The starting design is a 63-residue minibinder that lies against an Arthrobacter universal stress protein of the UspA family, pairing its third and fourth strands with two stretches of the target's backbone.

Target: MTILVGRSRSREGTAAFTAAVAEARLRGQDLVVFDLDRTVHDEEVVSGSQLDFPTEVEGVSVSYRLPNERSRDAVGDLLDTAEAMDPSLIIIGIRHRSSVGKFLLGSSAQQILLQANAPVLAVKAEYSA

Starting design: MKKLYKGEAKTKDKEDPPWKVEVYERDGMLRILLVKLKDIPENAEINIEENKNGELIIEIIPK

The two are predicted to dock like this:
Amino acid sequence: MTILVGRSRSREGTAAFTAAVAEARLRGQDLVVFDLDRTVHDEEVVSGSQLDFPTEVEGVSVSYRLPNERSRDAVGDLLDTAEAMDPSLIIIGIRHRSSVGKFLLGSSAQQILLQANAPVLAVKAEYSA
Amino acid sequence: MKKLYKGEAKTKDKEDPPWKVEVYERDGMLRILLVKLKDIPENAEINIEENKNGELIIEIIPK
């Protein structure tokens, strides 16, 4: 079984990745990281051999997915990936909106929560704000 | 890992909530597990907020 984490270039995306590694380790499952922003991988992903980072993190097997280059719908690509791989869990990040008691759900997070057919674990980036 | 703190999710509406929700804390991070129970309109809006009593309120607003 495999856990899917939607990661963005943000504090909540980093928190989601950290939580996903810990969860995969506890469950004894593999981790797939879907980079929703494509901000990190275009130039540094070498097809077939980008193994300098992190195909294994803390004993967890990690692989990476990017949105299709022709696609303009990264979240749709993530949801298609989830449907094909049938993950046991999808992990996303959310963050606390300052002192008003609301959480900031980006459009990607909302779409995933509404459309995913797997359980979703939302991780708050700042617990003790 | 510890059990949920004093969060109370309002997704369990009076009749037919759209998600089951578990709230727990681990490694200093608040975690909200949502398991979808029924189809929800794709253009709905989701609000999550914490009230003064530390309860989590999750609303689904159709648009």
């Amino acid at each position: 079984m495999t856990i899917l984490v939607g990661r963005s270039r943000s504090r909540e995306g980093t928190a989601a990745f950290t939580a996903a590694v810990a969860e995969a380790r506890l469950r004894g499952q593999d981790l797939v990281v879907f980079d929703l922003d494509r901000t990190v991988h275009d130039e540094e992903v070498v097809s077939g051999s980008q193994l300098d980072f992190p195909t294994e993190v803390e004993g967890v097997s990690v692989s990476y997915r990017l949105p299709n280059e022709r696609s303009r719908d990264a979240v749709g690509d993530l949801l298609d990936t989830a449907e094909a791989m049938d993950p046991s869990l999808i992990i996303i990040g959310i963050r606390h909106r300052s002192s008003v008691g609301k959480f900031l759900l980006g459009s990607s997070a909302q779409q995933i929560l509404l459309q995913a057919n797997a359980p979703v674990l939302a991780v708050k980036a700042e617990y003790s704000a | 890992m510890k059990k949920l703190y004093k969060g109370e999710a309002k997704t369990k509406d009076k009749e037919d909530p759209p998600w089951k929700v578990e709230v727990y804390e681990r490694d200093g991070m608040l975690r909200i597990l949502l398991v979808k129970l029924k189809d929800i309109p794709e253009n709905a809006e989701i609000n999550i907020e914490e009230n003064k009593n530390g309860e989590l309120i999750i609303e689904i607003i159709p648009k």

Binder residues 30 to 34 run alongside target Val120 to Lys124, while binder residues 48 to 50 follow target Gly101 to Phe103. All structures and binding effects here come from a model, and experiments might show otherwise. Each variant is built on and compared with the incumbent, the best design so far. Mutations always refer to the binder.

## Variant 1

Q: What happens on mutating arginine 31 to tyrosine and glutamate 49 to tyrosine?

A: The variant is predicted to bind worse. Arg31, on strand 3, forms a salt bridge with target Glu23, and Glu49, on strand 4, rests against target Lys102. Tyrosine removes both charges, but the model cannot place this variant reliably, leaving the cause open.

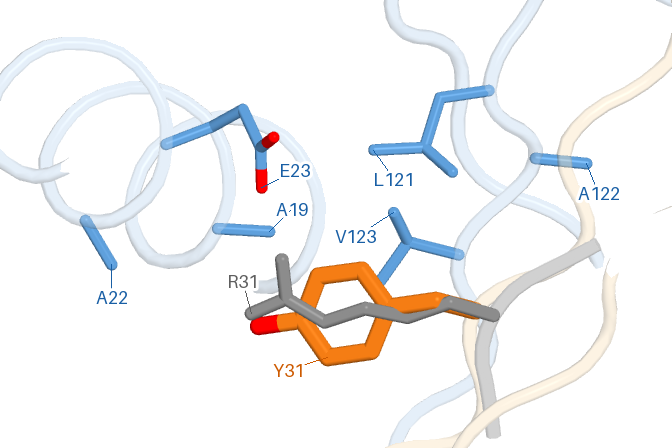
Arginine 31 to tyrosine near target Ala19 and Glu23, with the old side chain gray, the new orange and target residues blue. Throughout, dashed lines are the polar contacts of just the one model drawn; a bond that most other predictions lack is treated as absent in the text.

## Variant 2

Q: How about proline 41 to isoleucine with glutamate 49 to alanine?

A: The predicted loss is large, with no dependable binding position. Loop residue Pro41 only grazes target Leu114, though its rigidity may matter, and alanine offers target Lys102 less surface than Glu49 does.

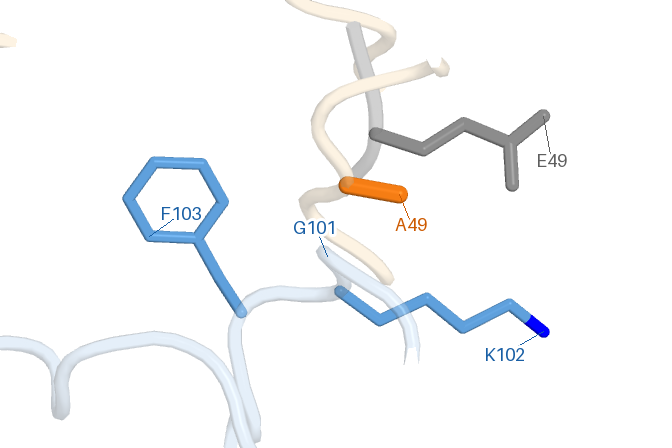
Glutamate 49 to alanine beside target Lys102.

## Variant 3

Q: Do methionine 29 to isoleucine and isoleucine 48 to leucine help?

A: They bring a predicted loss. On strand 3, Met29 reaches target Ala15, Ala19 and Val123, whereas the shorter, branched isoleucine keeps only Val123. Leu48 preserves its strand 4 contacts, although binder Ile46 loses its hydrogen bond to target Gln110.

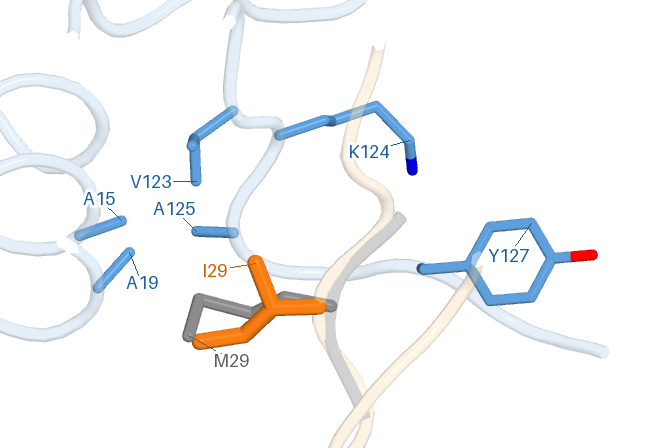
Methionine 29 to isoleucine among target Ala15, Ala19 and Val123.

## Variant 4

Q: What follows from tryptophan 19 to tyrosine and arginine 31 to tyrosine?

A: This pair is predicted to bind better and becomes the incumbent. On strand 2, Tyr19 replaces tryptophan's packing against target Leu113 with a hydrogen bond to its backbone. Tyr31 gives up the salt bridge but covers target Ala19, Leu121 and Val123, a nonpolar patch that plausibly suits a ring. Binder Gly28 also gains backbone bonds to target Glu126 and Tyr127. Neither mutation can claim the gain alone.

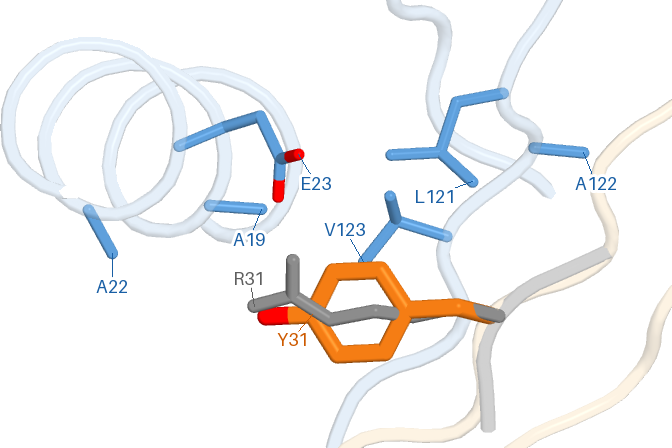
Arginine 31 to tyrosine near target Ala19, Leu121 and Val123.

## Variant 5

Q: Is there anything to gain from glutamate 25 to leucine and isoleucine 46 to glutamine?

A: Predicted binding is far worse, and the arrangement is uncertain. Glu25, on strand 2, leans on target Tyr127. Ile46, on strand 4, nestles among target Leu105, Leu113 and Leu114, where a polar amide would probably fit poorly.

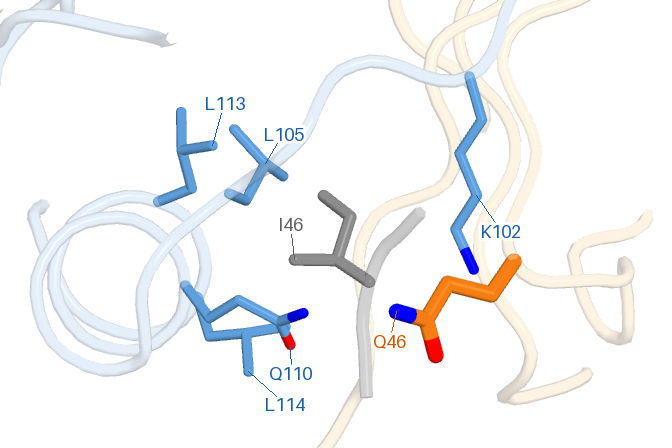
Isoleucine 46 to glutamine, laid onto the earlier pose, near target Leu105, Leu113 and Leu114.

## Variant 6

Q: What about leucine 34 to methionine, alanine 44 to isoleucine and glutamate 45 to lysine?

A: A large predicted loss follows, without a trustworthy complex. Leu34 pairs with target Val120 and touches target Leu113, a fit that flexible methionine might loosen. Ala44 and Glu45, where the loop enters strand 4, hardly meet the target, but cannot be ruled out.

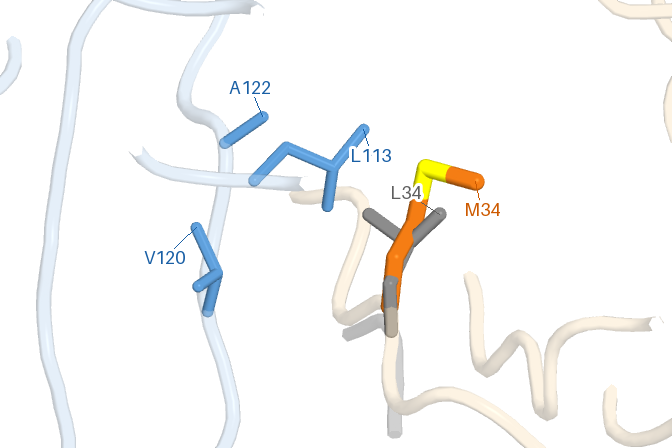
Leucine 34 to methionine near target Leu113 and Val120.

## Variant 7

Q: How does strand 4 take isoleucine 46 to leucine and asparagine 47 to leucine?

A: The model predicts worse binding. Leu46 still meets the target's leucine cluster, and Leu47 still touches target Lys102. Contacts shift elsewhere, including loss of binder Gly28's bond to target Glu126, so the local contacts do not explain the result.

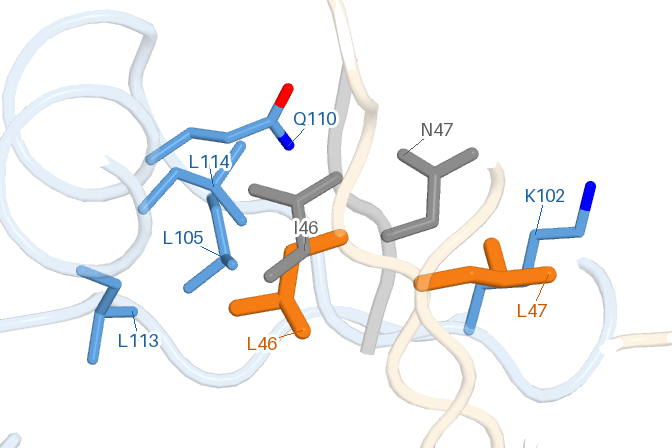
Isoleucine 46 to leucine and asparagine 47 to leucine near target Lys102, Leu105 and Leu114.

## Variant 8

Q: What comes of leucine 30 to threonine with isoleucine 48 to leucine?

A: Predicted binding is about the same, so the incumbent stays. On strand 3, Thr30 keeps the backbone bond to target Lys124 and trades packing on target Tyr127 for packing on Lys124 and a hydrogen bond to target Glu126, perhaps an even exchange. Leu48 still covers target Phe103 and Leu105.

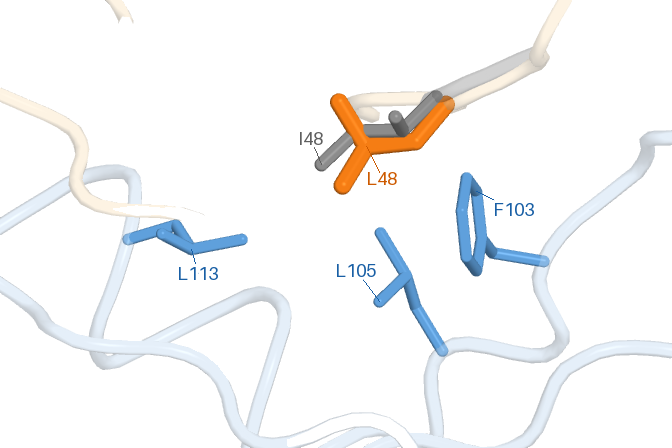
Isoleucine 48 to leucine beside target Phe103 and Leu105.

## Variant 9

Q: Where do valine 35 to leucine and isoleucine 46 to glutamate lead?

A: To a large predicted loss and no reliable placement. Val35, on strand 3, sits against target Pro119, where leucine might crowd. Burying a charge among the target's leucines at binder position 46 is likely costly, echoing the glutamine variant.

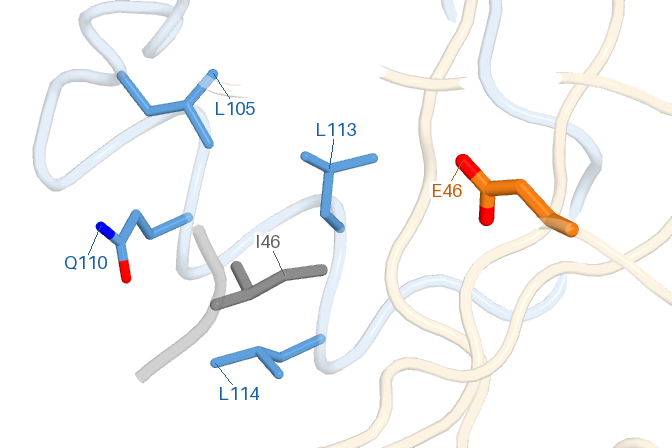
Isoleucine 46 to glutamate, laid onto the earlier pose, near target Leu105, Leu113 and Leu114.

## Variant 10

Q: What is the effect of lysine 14 to serine, lysine 36 to arginine and isoleucine 48 to leucine?

A: Predicted binding barely moves, and none is kept. Loop position 14 makes no lasting target contact. On strand 3, Arg36 retains lysine's bonds to the backbone of target Leu114 and Ala116 and adds one to target Asn117. Leu48 again matches isoleucine's contacts, pointing toward position 29 for variant 3's loss.

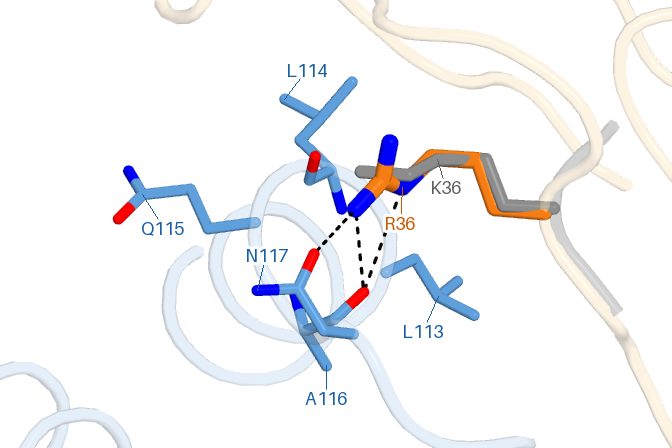
Lysine 36 to arginine near target Leu114, Ala116 and Asn117.

## Variant 11

Q: How do leucine 30 to phenylalanine and glutamate 45 to asparagine fare?

A: They are predicted to bind much worse, with the binder's position unresolved. Leu30 lies by target Lys124 and Tyr127, where a rigid ring may not fit. Glu45 only brushes target Gln110.

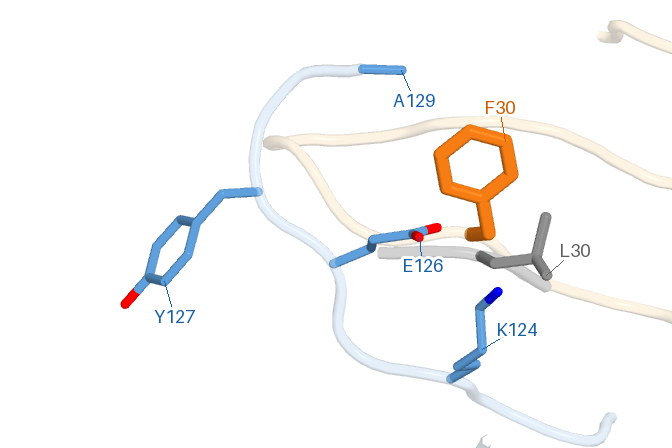
Leucine 30 to phenylalanine near target Lys124 and Tyr127.

## Variant 12

Q: And leucine 30 to alanine with glutamate 49 to methionine?

A: Here too the predicted loss is large and no dependable complex emerges. Alanine may be too short to reach target Tyr127, while methionine removes a negative charge beside target Lys102. Their effects cannot be separated.

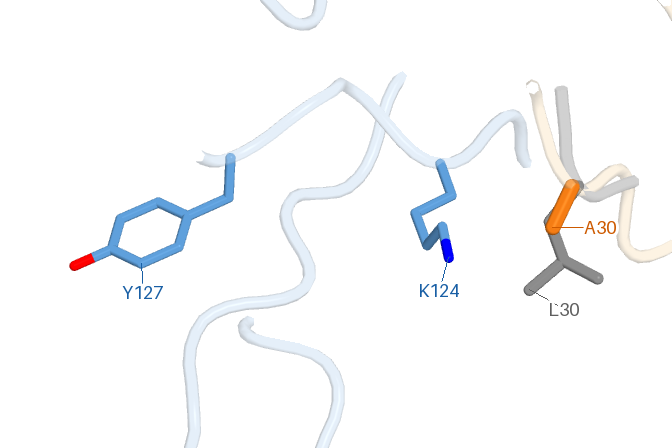
Leucine 30 to alanine near target Lys124 and Tyr127.

## Variant 13

Q: What results from proline 18 to isoleucine, valine 23 to alanine and glutamate 45 to lysine?

A: The result is a predicted gain, and all three join the incumbent. Positions 18 and 23, on strand 2, stay off the interface, and Lys45 merely skims target Gln110. Binder Met29 picks up target Ala15 while binder Tyr24 eases off target Leu121. These contacts offer no clear explanation.

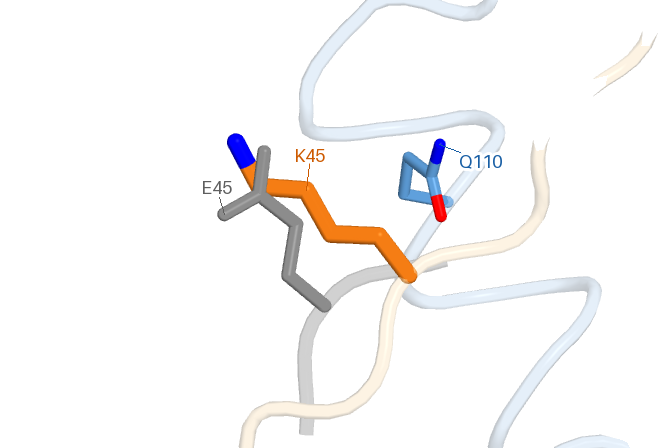
Glutamate 45 to lysine beside target Gln110.

## Variant 14

Q: What do tyrosine 24 to valine and lysine 36 to histidine do?

A: Predicted binding falls sharply. Val24, on strand 2, loses tyrosine's faint contact with target Leu121. His36 no longer bonds to the backbone of target Leu114 and Ala116, suggesting that this site needs the reach of lysine or arginine.

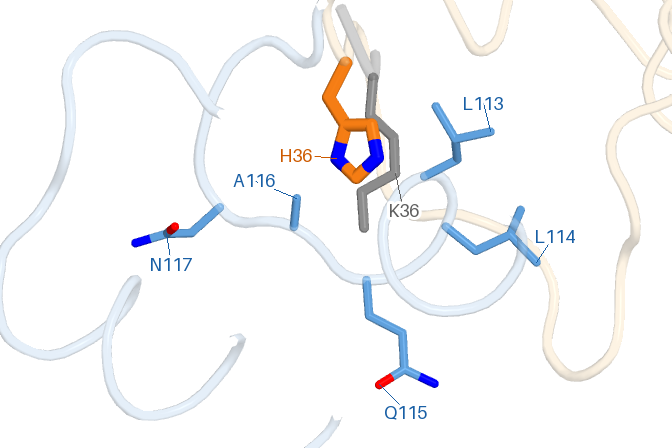
Lysine 36 to histidine near target Leu114 and Ala116.

## Variant 15

Q: How does strand 3 respond to leucine 30 to asparagine, tyrosine 31 to tryptophan and leucine 33 to arginine?

A: With a large predicted loss and no settled placement. Leu30 now packs against target Phe103, Lys124 and Tyr127, while Tyr31 and Leu33 share target Leu121. Added polarity, bulk or charge could each disrupt this largely nonpolar packing.

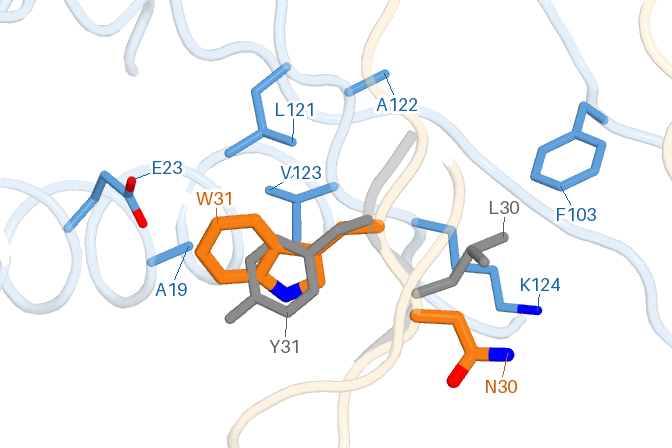
Tyrosine 31 to tryptophan and leucine 30 to asparagine near target Ala19, Phe103, Leu121 and Lys124.

## Variant 16

Q: What happens with tyrosine 19 to leucine and methionine 29 to arginine?

A: The variant is predicted to bind worse. Leucine has no hydroxyl to bond with the backbone of target Leu113 and loses touch. Arg29 leaves target Ala15 and Val123 for target Thr18, perhaps because that nonpolar spot disfavors a charge.

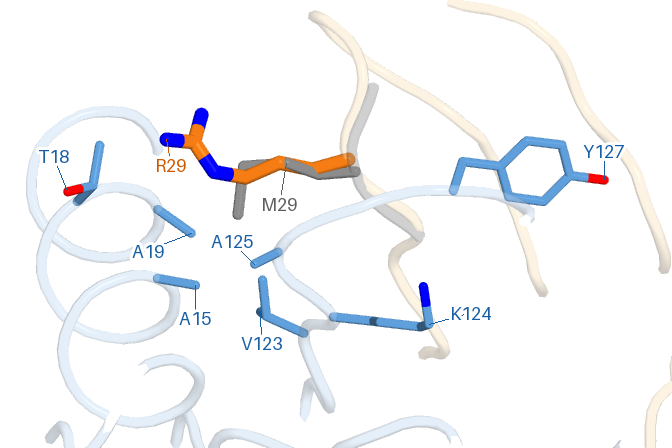
Methionine 29 to arginine near target Ala15, Thr18 and Val123.

## Variant 17

Q: What about leucine 4 to isoleucine, glutamate 25 to proline and leucine 30 to alanine?

A: Together they give a predicted loss. All three original residues, on strands 1, 2 and 3, touch target Tyr127, and none of the replacements does. Ala30 keeps its backbone bond to target Lys124 but also loses target Phe103, so reduced packing is a likely cause.

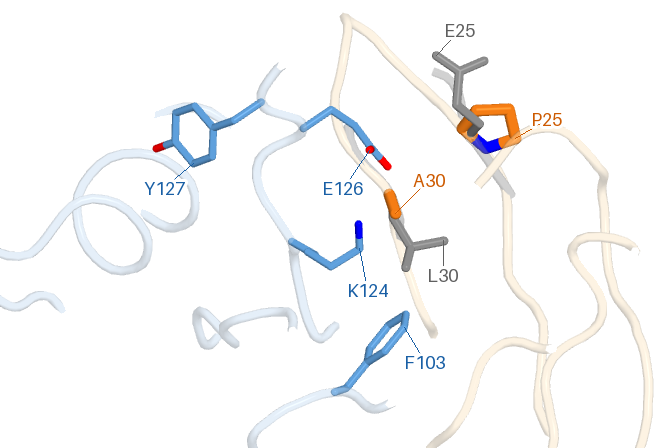
Leucine 30 to alanine and glutamate 25 to proline near target Phe103 and Tyr127.

## Variant 18

Q: How do proline 41 to serine and glutamate 49 to tyrosine turn out?

A: They are predicted to bind better and are carried forward. Ser41 brushes target Leu114 as binder Ile40 eases away. Tyr49 lies against target Lys102, where a ring can cover lysine's long chain, and binder Glu50 gains packing on target Phe103. Both of variant 1's mutations now belong to the incumbent, so their predicted effects evidently depend on context.

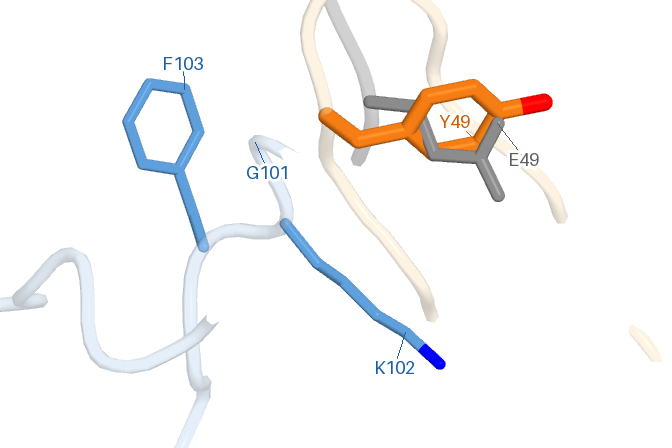
Glutamate 49 to tyrosine beside target Lys102 and Phe103.

## Variant 19

Q: What follows from isoleucine 40 to valine and asparagine 51 to aspartate?

A: A predicted loss. Loop residue Val40 packs more closely against target Leu114, and position 51, on strand 4, stays clear of the target. The contacts do not account for the decline.

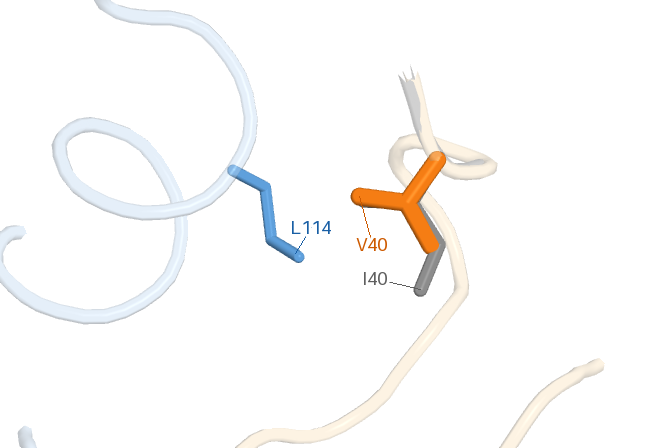
Isoleucine 40 to valine beside target Leu114.

## What the predictions favor

The best design is variant 18, which also carries the mutations of variants 4 and 13. It is predicted to bind far better than the start, with a confidently modelled interface.

Final design: MKKLYKGEAKTKDKEDPIYKVEAYERDGMLYILLVKLKDISENAKINIYENKNGELIIEIIPK

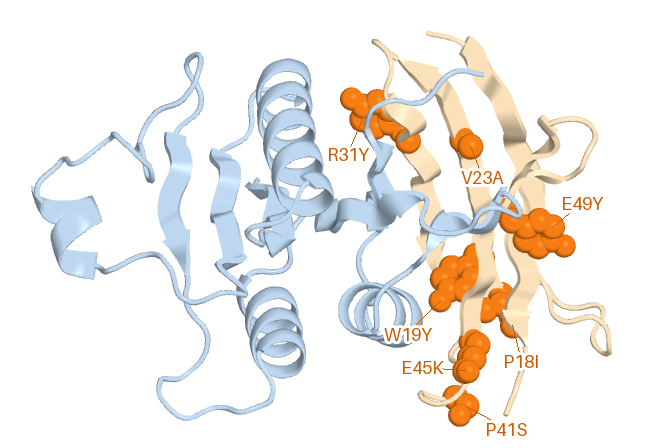
The final complex, with the target pale blue, the binder pale orange and side chains that differ from the start as orange spheres.

Because mutations came in groups, individual preferences remain inferences. The predictions favor backbone pairing along binder strands 3 and 4, supported by nonpolar side chains: Met29 toward target Ala15, Leu33 on target Leu121, Leu34 on target Leu113, Val35 on target Pro119, Ile46 among the target's leucines, and isoleucine or leucine at 48 against target Phe103. Binder position 30 suits leucine near target Tyr127, with threonine tolerated earlier.

In the right context, tyrosine suits binder position 31 over the target's nonpolar patch, 49 beside target Lys102, and 19, where it bonds to the target's backbone. Position 36 favors a long hydrogen-bond donor, lysine or arginine.

The predictions discourage polar or charged side chains at binder position 46, isoleucine or arginine at 29, alanine, asparagine or phenylalanine at 30, histidine at 36, and stripping away the packing around target Tyr127.